The target was a DUF2384 domain-containing protein from Actinomycetota.

Target sequence: MASPATAFGSITETDVRRGVPVTSVSAAAAALQLPVAEVLEWLSISPRTWVRRKQQGVLDVLEGDRVARLHRLVRRAQAILGGVAEGRTWLTTPQHALHRRTPLAVAATEVGADAVFQLLGRIEHGVFS

Starting nanobody, numbered sequentially along the chain: QVQLVESGGGLVQAGGSLRLSCAASGNIDDIFIRGWYRQTPGSQRELVATILLIFYGKAGNTNYVDSVKGRFTISGDNAKNTVYLQMSSLKPEDTAVYYCNLRVFDLYPQTDEIYWGQGTQVTVSS

Structure prediction before any mutation:
Amino acid sequence: MASPATAFGSITETDVRRGVPVTSVSAAAAALQLPVAEVLEWLSISPRTWVRRKQQGVLDVLEGDRVARLHRLVRRAQAILGGVAEGRTWLTTPQHALHRRTPLAVAATEVGADAVFQLLGRIEHGVFS
Amino acid sequence: QVQLVESGGGLVQAGGSLRLSCAASGNIDDIFIRGWYRQTPGSQRELVATILLIFYGKAGNTNYVDSVKGRFTISGDNAKNTVYLQMSSLKPEDTAVYYCNLRVFDLYPQTDEIYWGQGTQVTVSS
């Protein structure tokens, strides 16, 4: 269900094609308790580009796709690990499973994000023998 | 490397209780699955209970085989690196060797590690 404000983690393929609002970046920063600048770095959005995007109100397609993936990652971690704080802490803390890297850092590439999502899936299903 | 040591097994009358403990050596400060399994001669090792443990130890999801639901409780104490199985209302059918395990996740599943304890005998007499 779409709300008047875009709900965190609800960015669709159609949203990406139409232009994801720039507020999606600050929503991710709030969920992660990180400075917006750090999220922009993760998204590969330079400060100069960010000024233009704020004026336009929307991200380009590639930026939108990346922020949609970030929203999905945050929501997935929250769901599997039992809450907002638990998901945030896991994503931003170096992990043994990731050889002392944070899941957020690993997920900055497409390949890394896929591996982190699959790791979360294995954690979720680890109750099977 | 991680070593697991079970304790708390023994002989108990039907209807009685036992508490199994599984201490892990080494400090794993990440997310892992701890579990209890049991095995009788001639059968495959079967799941009894699992618990997801998160760094600093809020209990996560648990899972139990149907035959023990309401009678057994798995819990963890991350400060002691120990998981427990509280067994109540024991039945002769619960007689088995009980093993604990610990699954350490890696980024890729082919490098996940599973550690097992030596097992502790639980015998429930009628």
């Amino acid at each position: 269900m779409a709300s008047p404000a875009t709900a965190f983690g609800s960015i669709t393929e159609t949203d990406v094609r139409r232009g994801v609002p720039v507020t999606s970046v600050s929503a991710a920063a709030a969920a992660l308790q990180l400075p917006v600048a750090e999220v922009l770095e993760w998204l590969s959005i330079s400060p100069r580009t960010w000024v233009r995007r704020k004026q336009q109100g929307v991200l380009d397609v590639l930026e939108g796709d990346r922020v949609a993936r970030l929203h999905r990652l945050v929501r997935r971690a929250q769901a599997i690990l039992g809450g907002v704080a638990e998901g945030r802490t896991w994503l931003t803390t170096p992990q043994h499973a990731l050889h002392r890297r944070t899941p957020l850092a690993v997920a900055a590439t497409e390949v890394g994000a896929d591996a982190v999502f699959q790791l979360l899936g294995r954690i979720e299903h680890g109750v099977f023998s | 490397q991680v070593q697991l040591v079970e304790s708390g097994g023994g002989l108990v009358q039907a209807g009685g209780s036992l508490r199994l403990s599984c201490a892990a050596s080494g400090n794993i400060d990440d997310i892992f699955i701890r579990g209890w399994y049991r095995q009788t001669p001639g059968s495959q090792r079967e799941l009894v209970a699992t618990i997801l443990l998160i760094f600093y130890g809020k209990a996560g999801n648990t899972n139990y085989v149907d035959s023990v639901k309401g009678r057994f409780t798995i819990s963890g104490d991350n400060a002691k690196n120990t998981v427990y199985l509280q067994m109540s209302s024991l039945k002769p059918e619960d007689t088995a060797v009980y093993y604990c395990n610990l699954r350490v996740f890696d980024l890729y599943p082919q490098t996940d590690e599973i550690y097992w304890g030596q097992g502790t005998q639980v015998t429930v007499s009628s």

All structures and outcomes here were computed, and none was tested experimentally.

## Variant 1

D30T, T50M and F105K changed one residue in each binder CDR. Asp30 had hydrogen-bonded to the backbone of target His96 and Ala97, Thr50 had grazed target Val127, and Phe105 had rested against target Leu119, Arg122 and Ile123. Predicted binding weakened sharply relative to the starting design. No reliable pose emerged, though putting charged lysine against a largely hydrophobic patch was one plausible cause.

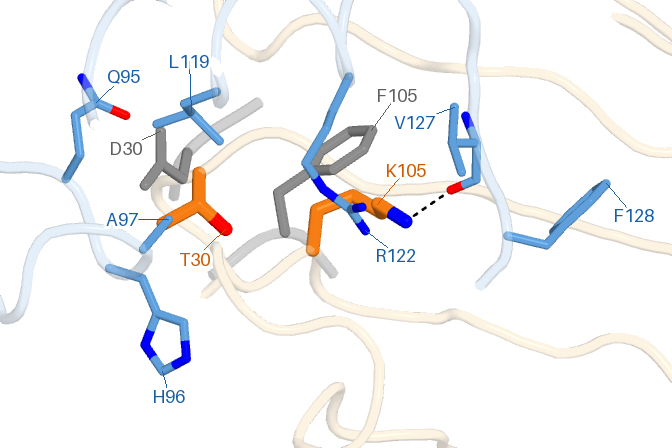
F105K and D30T near target Gln95, His96, Leu119 and Arg122, with old side chains gray, new ones orange and target residues blue. These views use one predicted model apiece and draw its polar contacts as dashes; only those that persist from model to model count as bonds in the text.

## Variant 2

T50Y and R103E replaced binder residues that only brushed target Val127 and Phe128, respectively. The predicted result was a large loss. The complex could not be modelled with confidence, leaving both tyrosine's bulk and the charge reversal under suspicion.

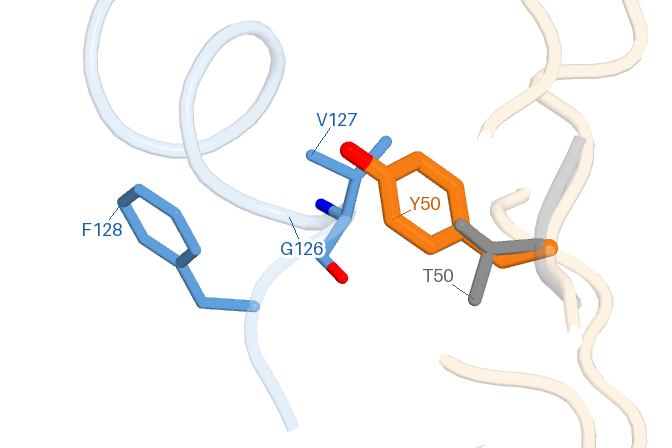
T50Y overlaid on the earlier design's pose, beside target Gly126, Val127 and Phe128.

## Variant 3

V104H and L107M altered CDR3, where Val104 had no steady partner and Leu107 touched target Leu98 and Ala115. The modelled hold was firmer, and this became the working design. His104 met target His96, while Met107 kept Leu98 and formed backbone hydrogen bonds with target Ala97 and Arg122. Either the new histidine contact or a better-seated loop could have helped.

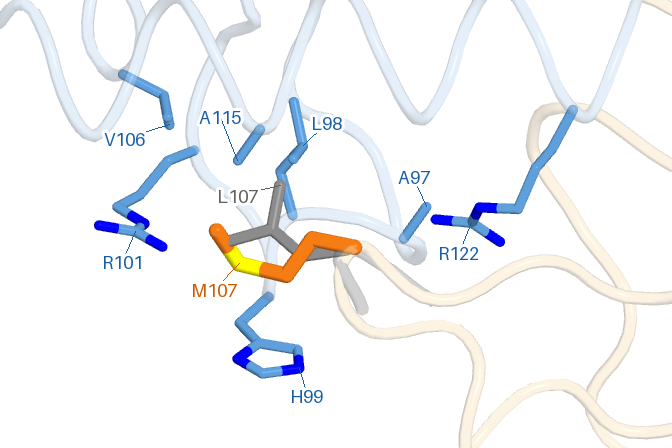
L107M among target Ala97, Leu98, Ala115 and Arg122.

## Variant 4

K58M, F105V and Y108S came together. Binder Lys58 had a salt bridge to target Glu86, Phe105 covered target Leu119, Arg122 and Ile123, and Tyr108 by now only skimmed Arg122. Predicted binding improved, and all three mutations entered the working design. Met58 lay along target Ala85, Glu86 and Thr89, Val105 lost Leu119, and Ser108 remained marginal. Methionine's broader contact may have outweighed the lost salt bridge, but no mutation was isolated.

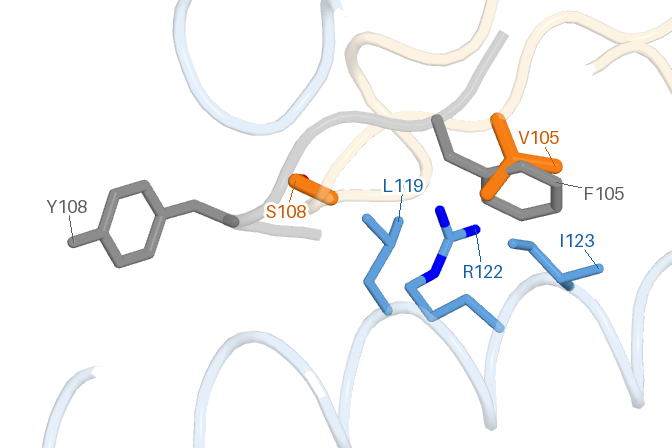
F105V and Y108S near target Leu119, Arg122 and Ile123.

## Variant 5

F55W, D106E and S108Q enlarged three binder side chains. Phe55 had touched target Thr89 and Thr93, Asp106 target Ala97 and Arg122, and Ser108 just the edge of Arg122. By the model's reckoning, this was a weaker binder than the working design. Trp55 and Gln108 found no new partners, and Glu106 kept a backbone hydrogen bond to Arg122 but lost Ala97. The extra bulk apparently bought nothing.

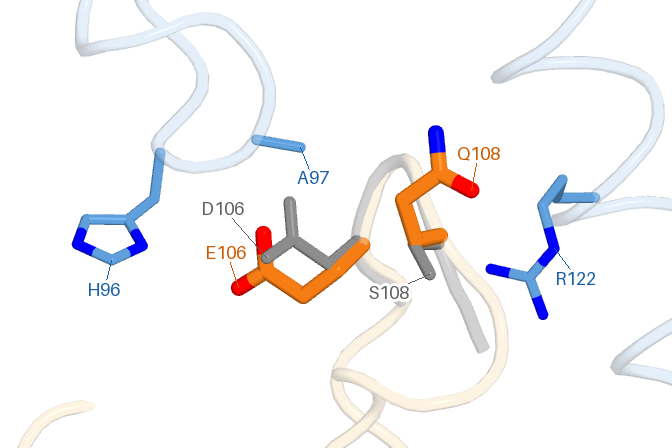
D106E and S108Q near target His96, Ala97 and Arg122.

## Variant 6

L52F, I54V and P109L changed binder Leu52, which nestled among target Leu81, Ile123 and Val127, Ile54, which touched target Glu86, and Pro109, which leaned on target Arg122. Together they were predicted to impair binding severely. With no dependable pose, crowding by phenylalanine in that aliphatic cluster was only a guess.

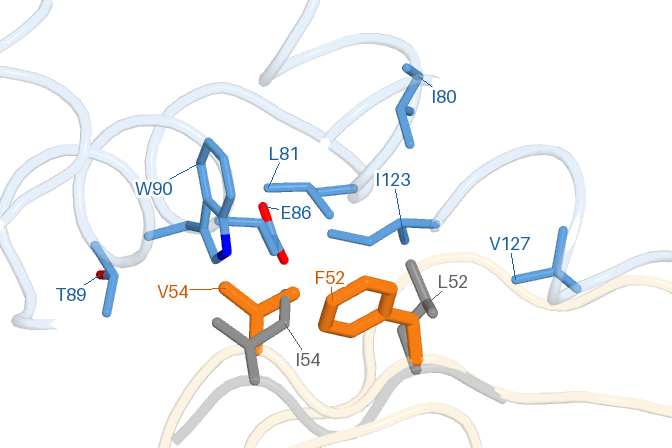
L52F and I54V overlaid on the earlier design's pose, near target Leu81, Glu86, Ile123 and Val127.

## Variant 7

G57A and S108P replaced binder Gly57, which had no steady contact, and Ser108, which grazed target Arg122. Predicted binding was about unchanged, so the working design stayed. Ala57 found no partner. Pro108 settled against Arg122, but binder Tyr37 lost target Ser129, perhaps offsetting that gain.

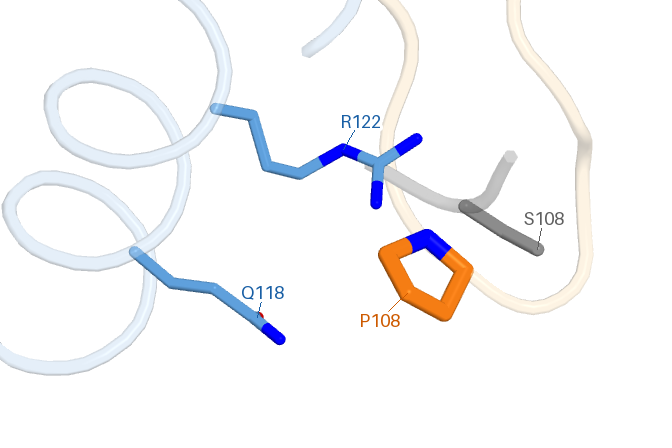
S108P beside target Gln118 and Arg122.

## Variant 8

A59V and D112N changed binder Ala59, on the fringe of target Glu86, and Asp112, which formed a salt bridge with target Arg122. The computed verdict was a loss. Val59 remained peripheral and Asn112 had no steady contact. Losing the charge pair was the likeliest explanation, since neutral asparagine cannot replace it.

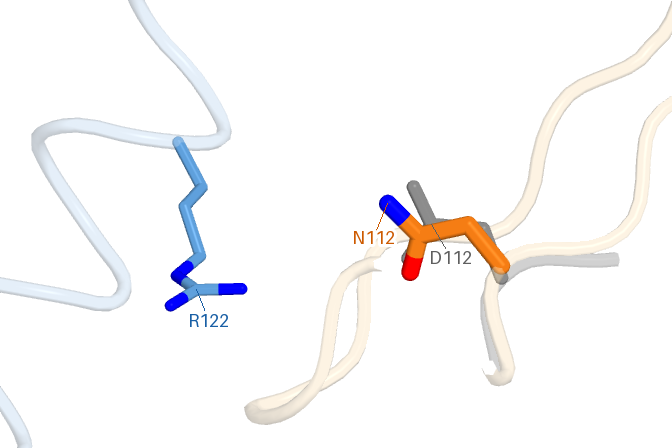
D112N near target Arg122.

## Variant 9

D30S and T50S trimmed two binder side chains. Asp30 had hydrogen-bonded to target His96's backbone, while Thr50 now both touched target Val127 and hydrogen-bonded to its backbone. The modelled hold was far looser than the working design's. Ser30 lost its contact, and Ser50 kept the bond without the packing. Serine was probably too short at 30, and threonine's methyl may have been missed at 50.

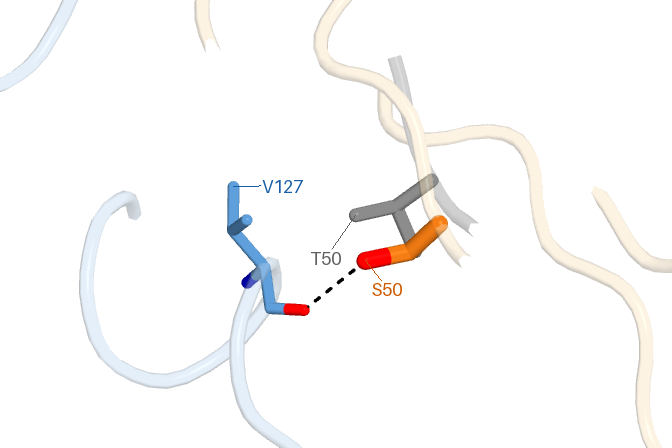
T50S beside target Val127.

## Variant 10

I33L and L52A altered binder Ile33, against target Ile123, Gly126 and Val127, and Leu52, against target Leu81, Ile123 and Val127. Predicted binding deteriorated greatly. No trustworthy pose resulted, but alanine would be expected to leave a gap in this shared hydrophobic patch.

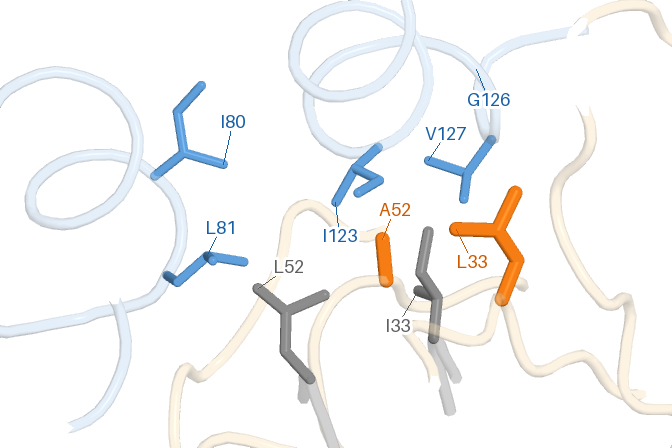
I33L and L52A near target Leu81, Ile123, Gly126 and Val127.

## Variant 11

D30G and R103K replaced binder Asp30, bonded to target His96's backbone, and Arg103, which lightly touched target Gly126 and Ser129. The model rated this a weaker binder than the working design. Lys103 gained a hydrogen bond to Gly126's backbone, but Gly30 lost its hold on the target. The missing aspartate may have cost more than lysine returned.

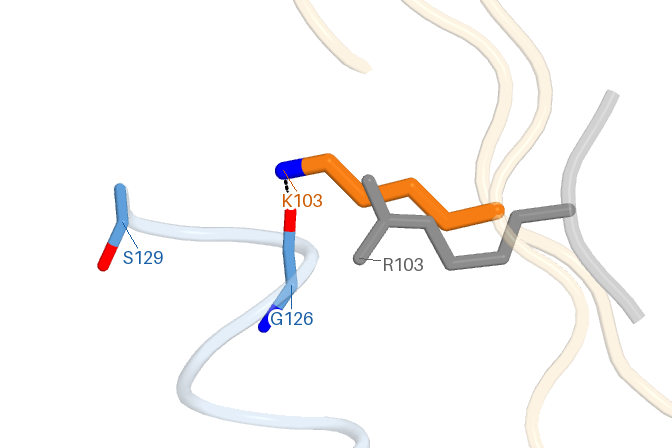
R103K near target Gly126 and Ser129.

## Variant 12

L52T and I54L revisited CDR2, where Leu52 bridged target Leu81, Ile123 and Val127 and Ile54 touched target Glu86. The pair was predicted to harm binding badly. Thr52 had only a hydrogen bond to Ile123's backbone, and Leu54 shifted to Leu81. One polar bond probably could not replace leucine's hydrophobic fit.

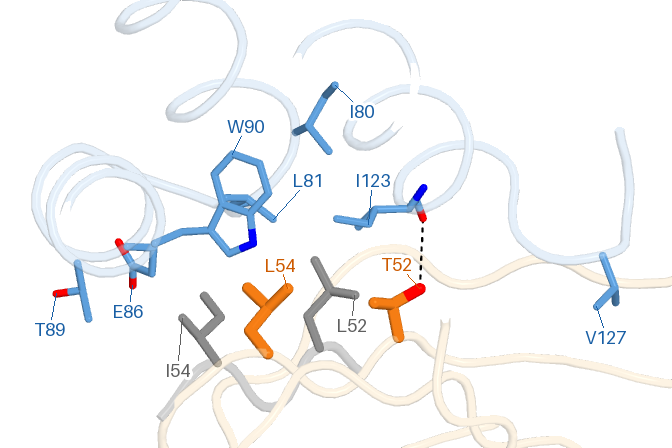
L52T and I54L near target Leu81, Glu86, Ile123 and Val127.

## Variant 13

L52Y and R103Y put tyrosines in place of binder Leu52, in the target's Leu81, Ile123 and Val127 cluster, and Arg103, at the edge of target Gly126 and Ser129. Predicted binding weakened drastically, and the pose was uncertain. Larger, smaller and polar replacements at 52 had all accompanied heavy losses, suggesting a close fit for leucine, although none was tested alone.

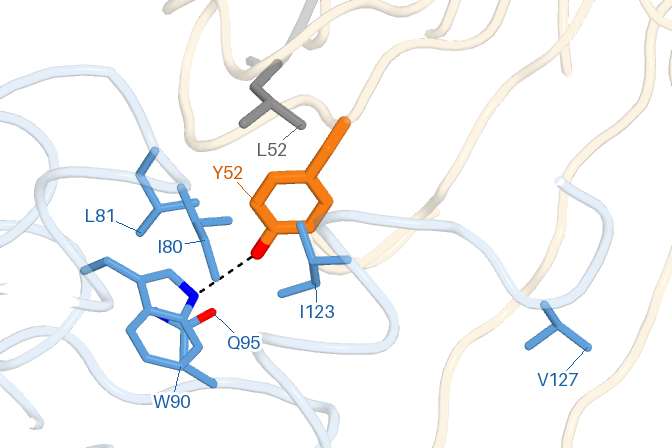
L52Y among target Leu81, Trp90, Ile123 and Val127.

## Variant 14

H104Y and S108G changed binder His104, which rested on target His96, and Ser108, which skimmed target Arg122. The prediction was a large loss. Tyr104 had no steady partner, Gly108 stayed marginal, and neighboring Pro109 lost Arg122. Tyrosine may have fitted poorly beside His96, while glycine may have loosened CDR3.

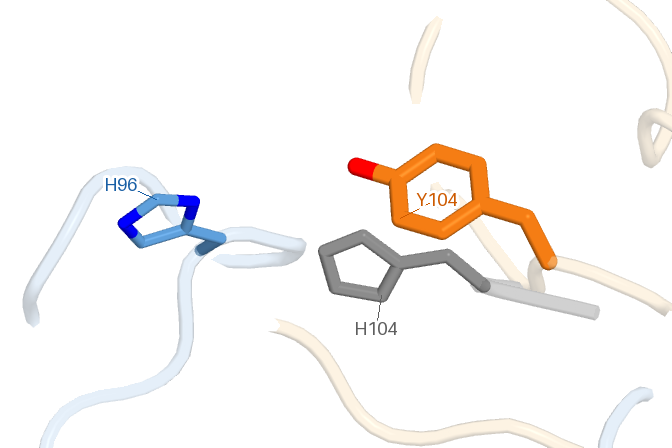
H104Y near target His96.

## Variant 15

S108R and D112G replaced two binder residues facing target Arg122: the lightly touching Ser108 and the salt-bridged Asp112. The computed hold was much looser than the working design's. Arg108 still only grazed Arg122, and Gly112 had no steady contact. Removing an acid and adding a positive charge near an arginine probably both hurt.

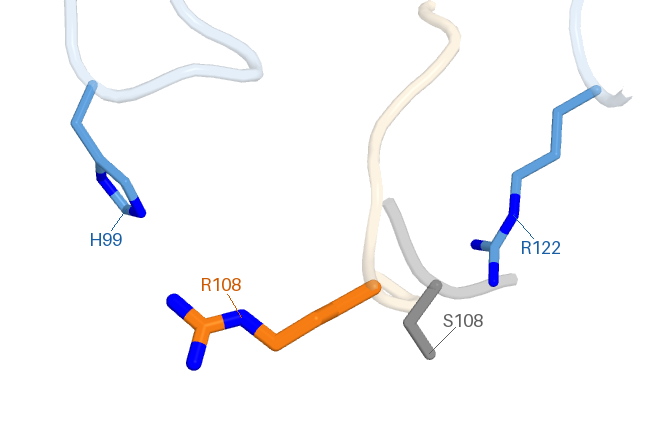
S108R near target His99 and Arg122.

## Variant 16

D30Q and T50L changed binder Asp30 and Thr50, which hydrogen-bonded to the backbones of target His96 and Val127, respectively. Predicted binding declined. Gln30 kept its bond and also lay against His96, whereas Leu50 touched Val127 without bonding. Taken with the serine result, this suggested that position 50 benefited from both threonine's hydroxyl and its methyl.

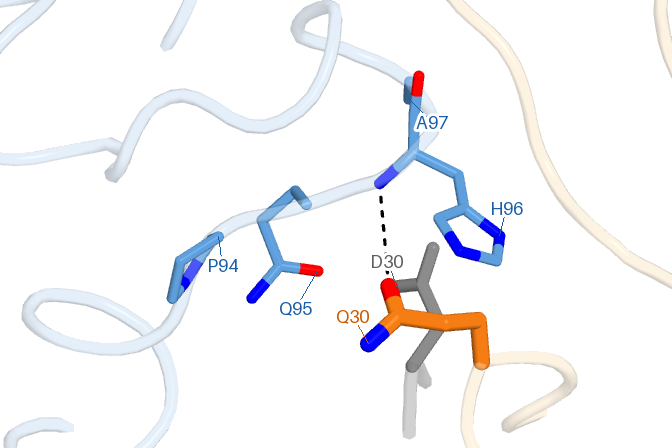
D30Q beside target Gln95, His96 and Ala97.

## Variant 17

H104Y and D106S altered binder His104, against target His96, and Asp106, which touched target Ala97 and bonded through its backbone to target Arg122. By the model's estimate, the variant bound more weakly than the working design. Ser106 kept the bond but lost Ala97. Tyr104 again lost His96, strengthening the inference that histidine suited that spot.

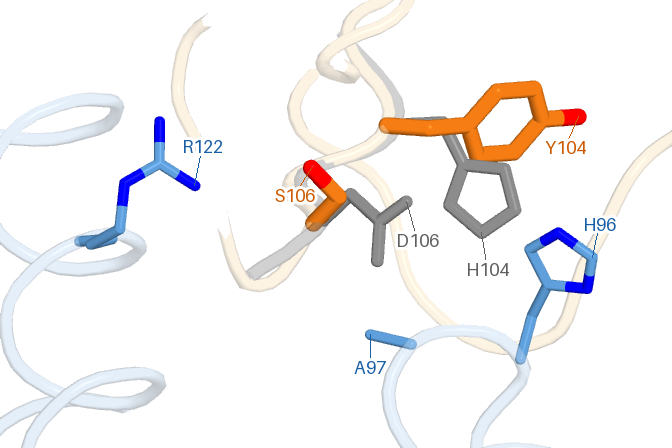
D106S and H104Y near target His96, Ala97 and Arg122.

## Variant 18

R103K and V105F changed binder Arg103, which brushed target Gly126 and Ser129, and Val105, which touched target Arg122 and Ile123. They were predicted to improve binding and were carried forward. Lys103 again hydrogen-bonded to Gly126's backbone, and the restored Phe105 regained target Leu119. Binder Ile54 also reached target Thr89 and Trp90. Both mutations plausibly helped, and the result hinted that valine had been a passenger in variant 4.

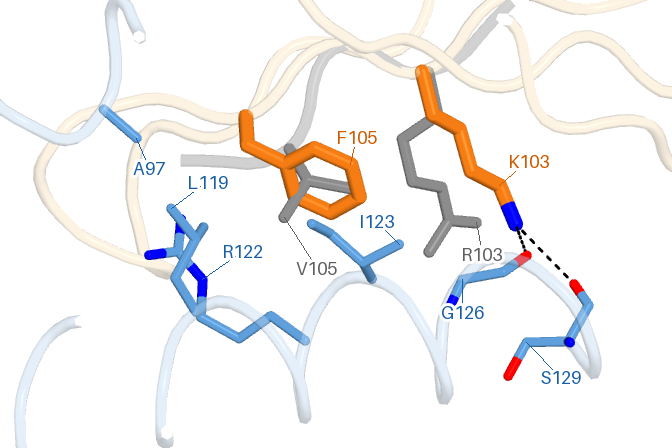
V105F and R103K near target Leu119, Arg122, Ile123 and Gly126.

## What the predictions favor

Variant 18 was the best overall, with a confidently modelled interface and far better predicted binding than the start. It carried K58M, R103K, V104H, L107M and Y108S.

Final sequence: QVQLVESGGGLVQAGGSLRLSCAASGNIDDIFIRGWYRQTPGSQRELVATILLIFYGMAGNTNYVDSVKGRFTISGDNAKNTVYLQMSSLKPEDTAVYYCNLKHFDMSPQTDEIYWGQGTQVTVSS

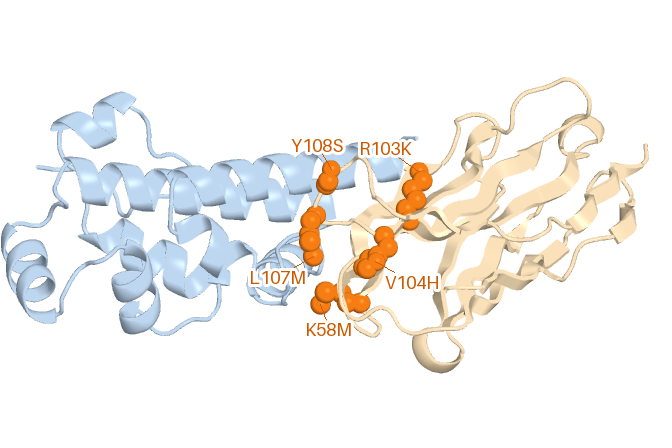
The whole final complex, with the target pale blue, the binder pale orange and side chains that differ from the start as orange spheres.

The predictions favored hydrophobic cover for the target's helices. Binder Ile31, Ile33, Leu52 and Ile54 covered the patch formed by target Leu81, Trp90, Ile123 and Val127, with leucine apparently the right size at 52. Binder Phe105 reached across target Leu119, Arg122 and Ile123, and Met58 lay along target Ala85, Glu86 and Thr89.

Around that core, they favored specific polar partners: binder Asp112 for target Arg122's charge, His104 against target His96, and Asp30, Thr50 and Lys103 for the backbones of target His96, Val127 and Gly126, respectively.

The changes to avoid were resizing binder Leu52, replacing Thr50, shortening Asp30, removing the acid at 112 and putting tyrosine at 104. Because mutations always came in groups, each of these preferences remained an inference.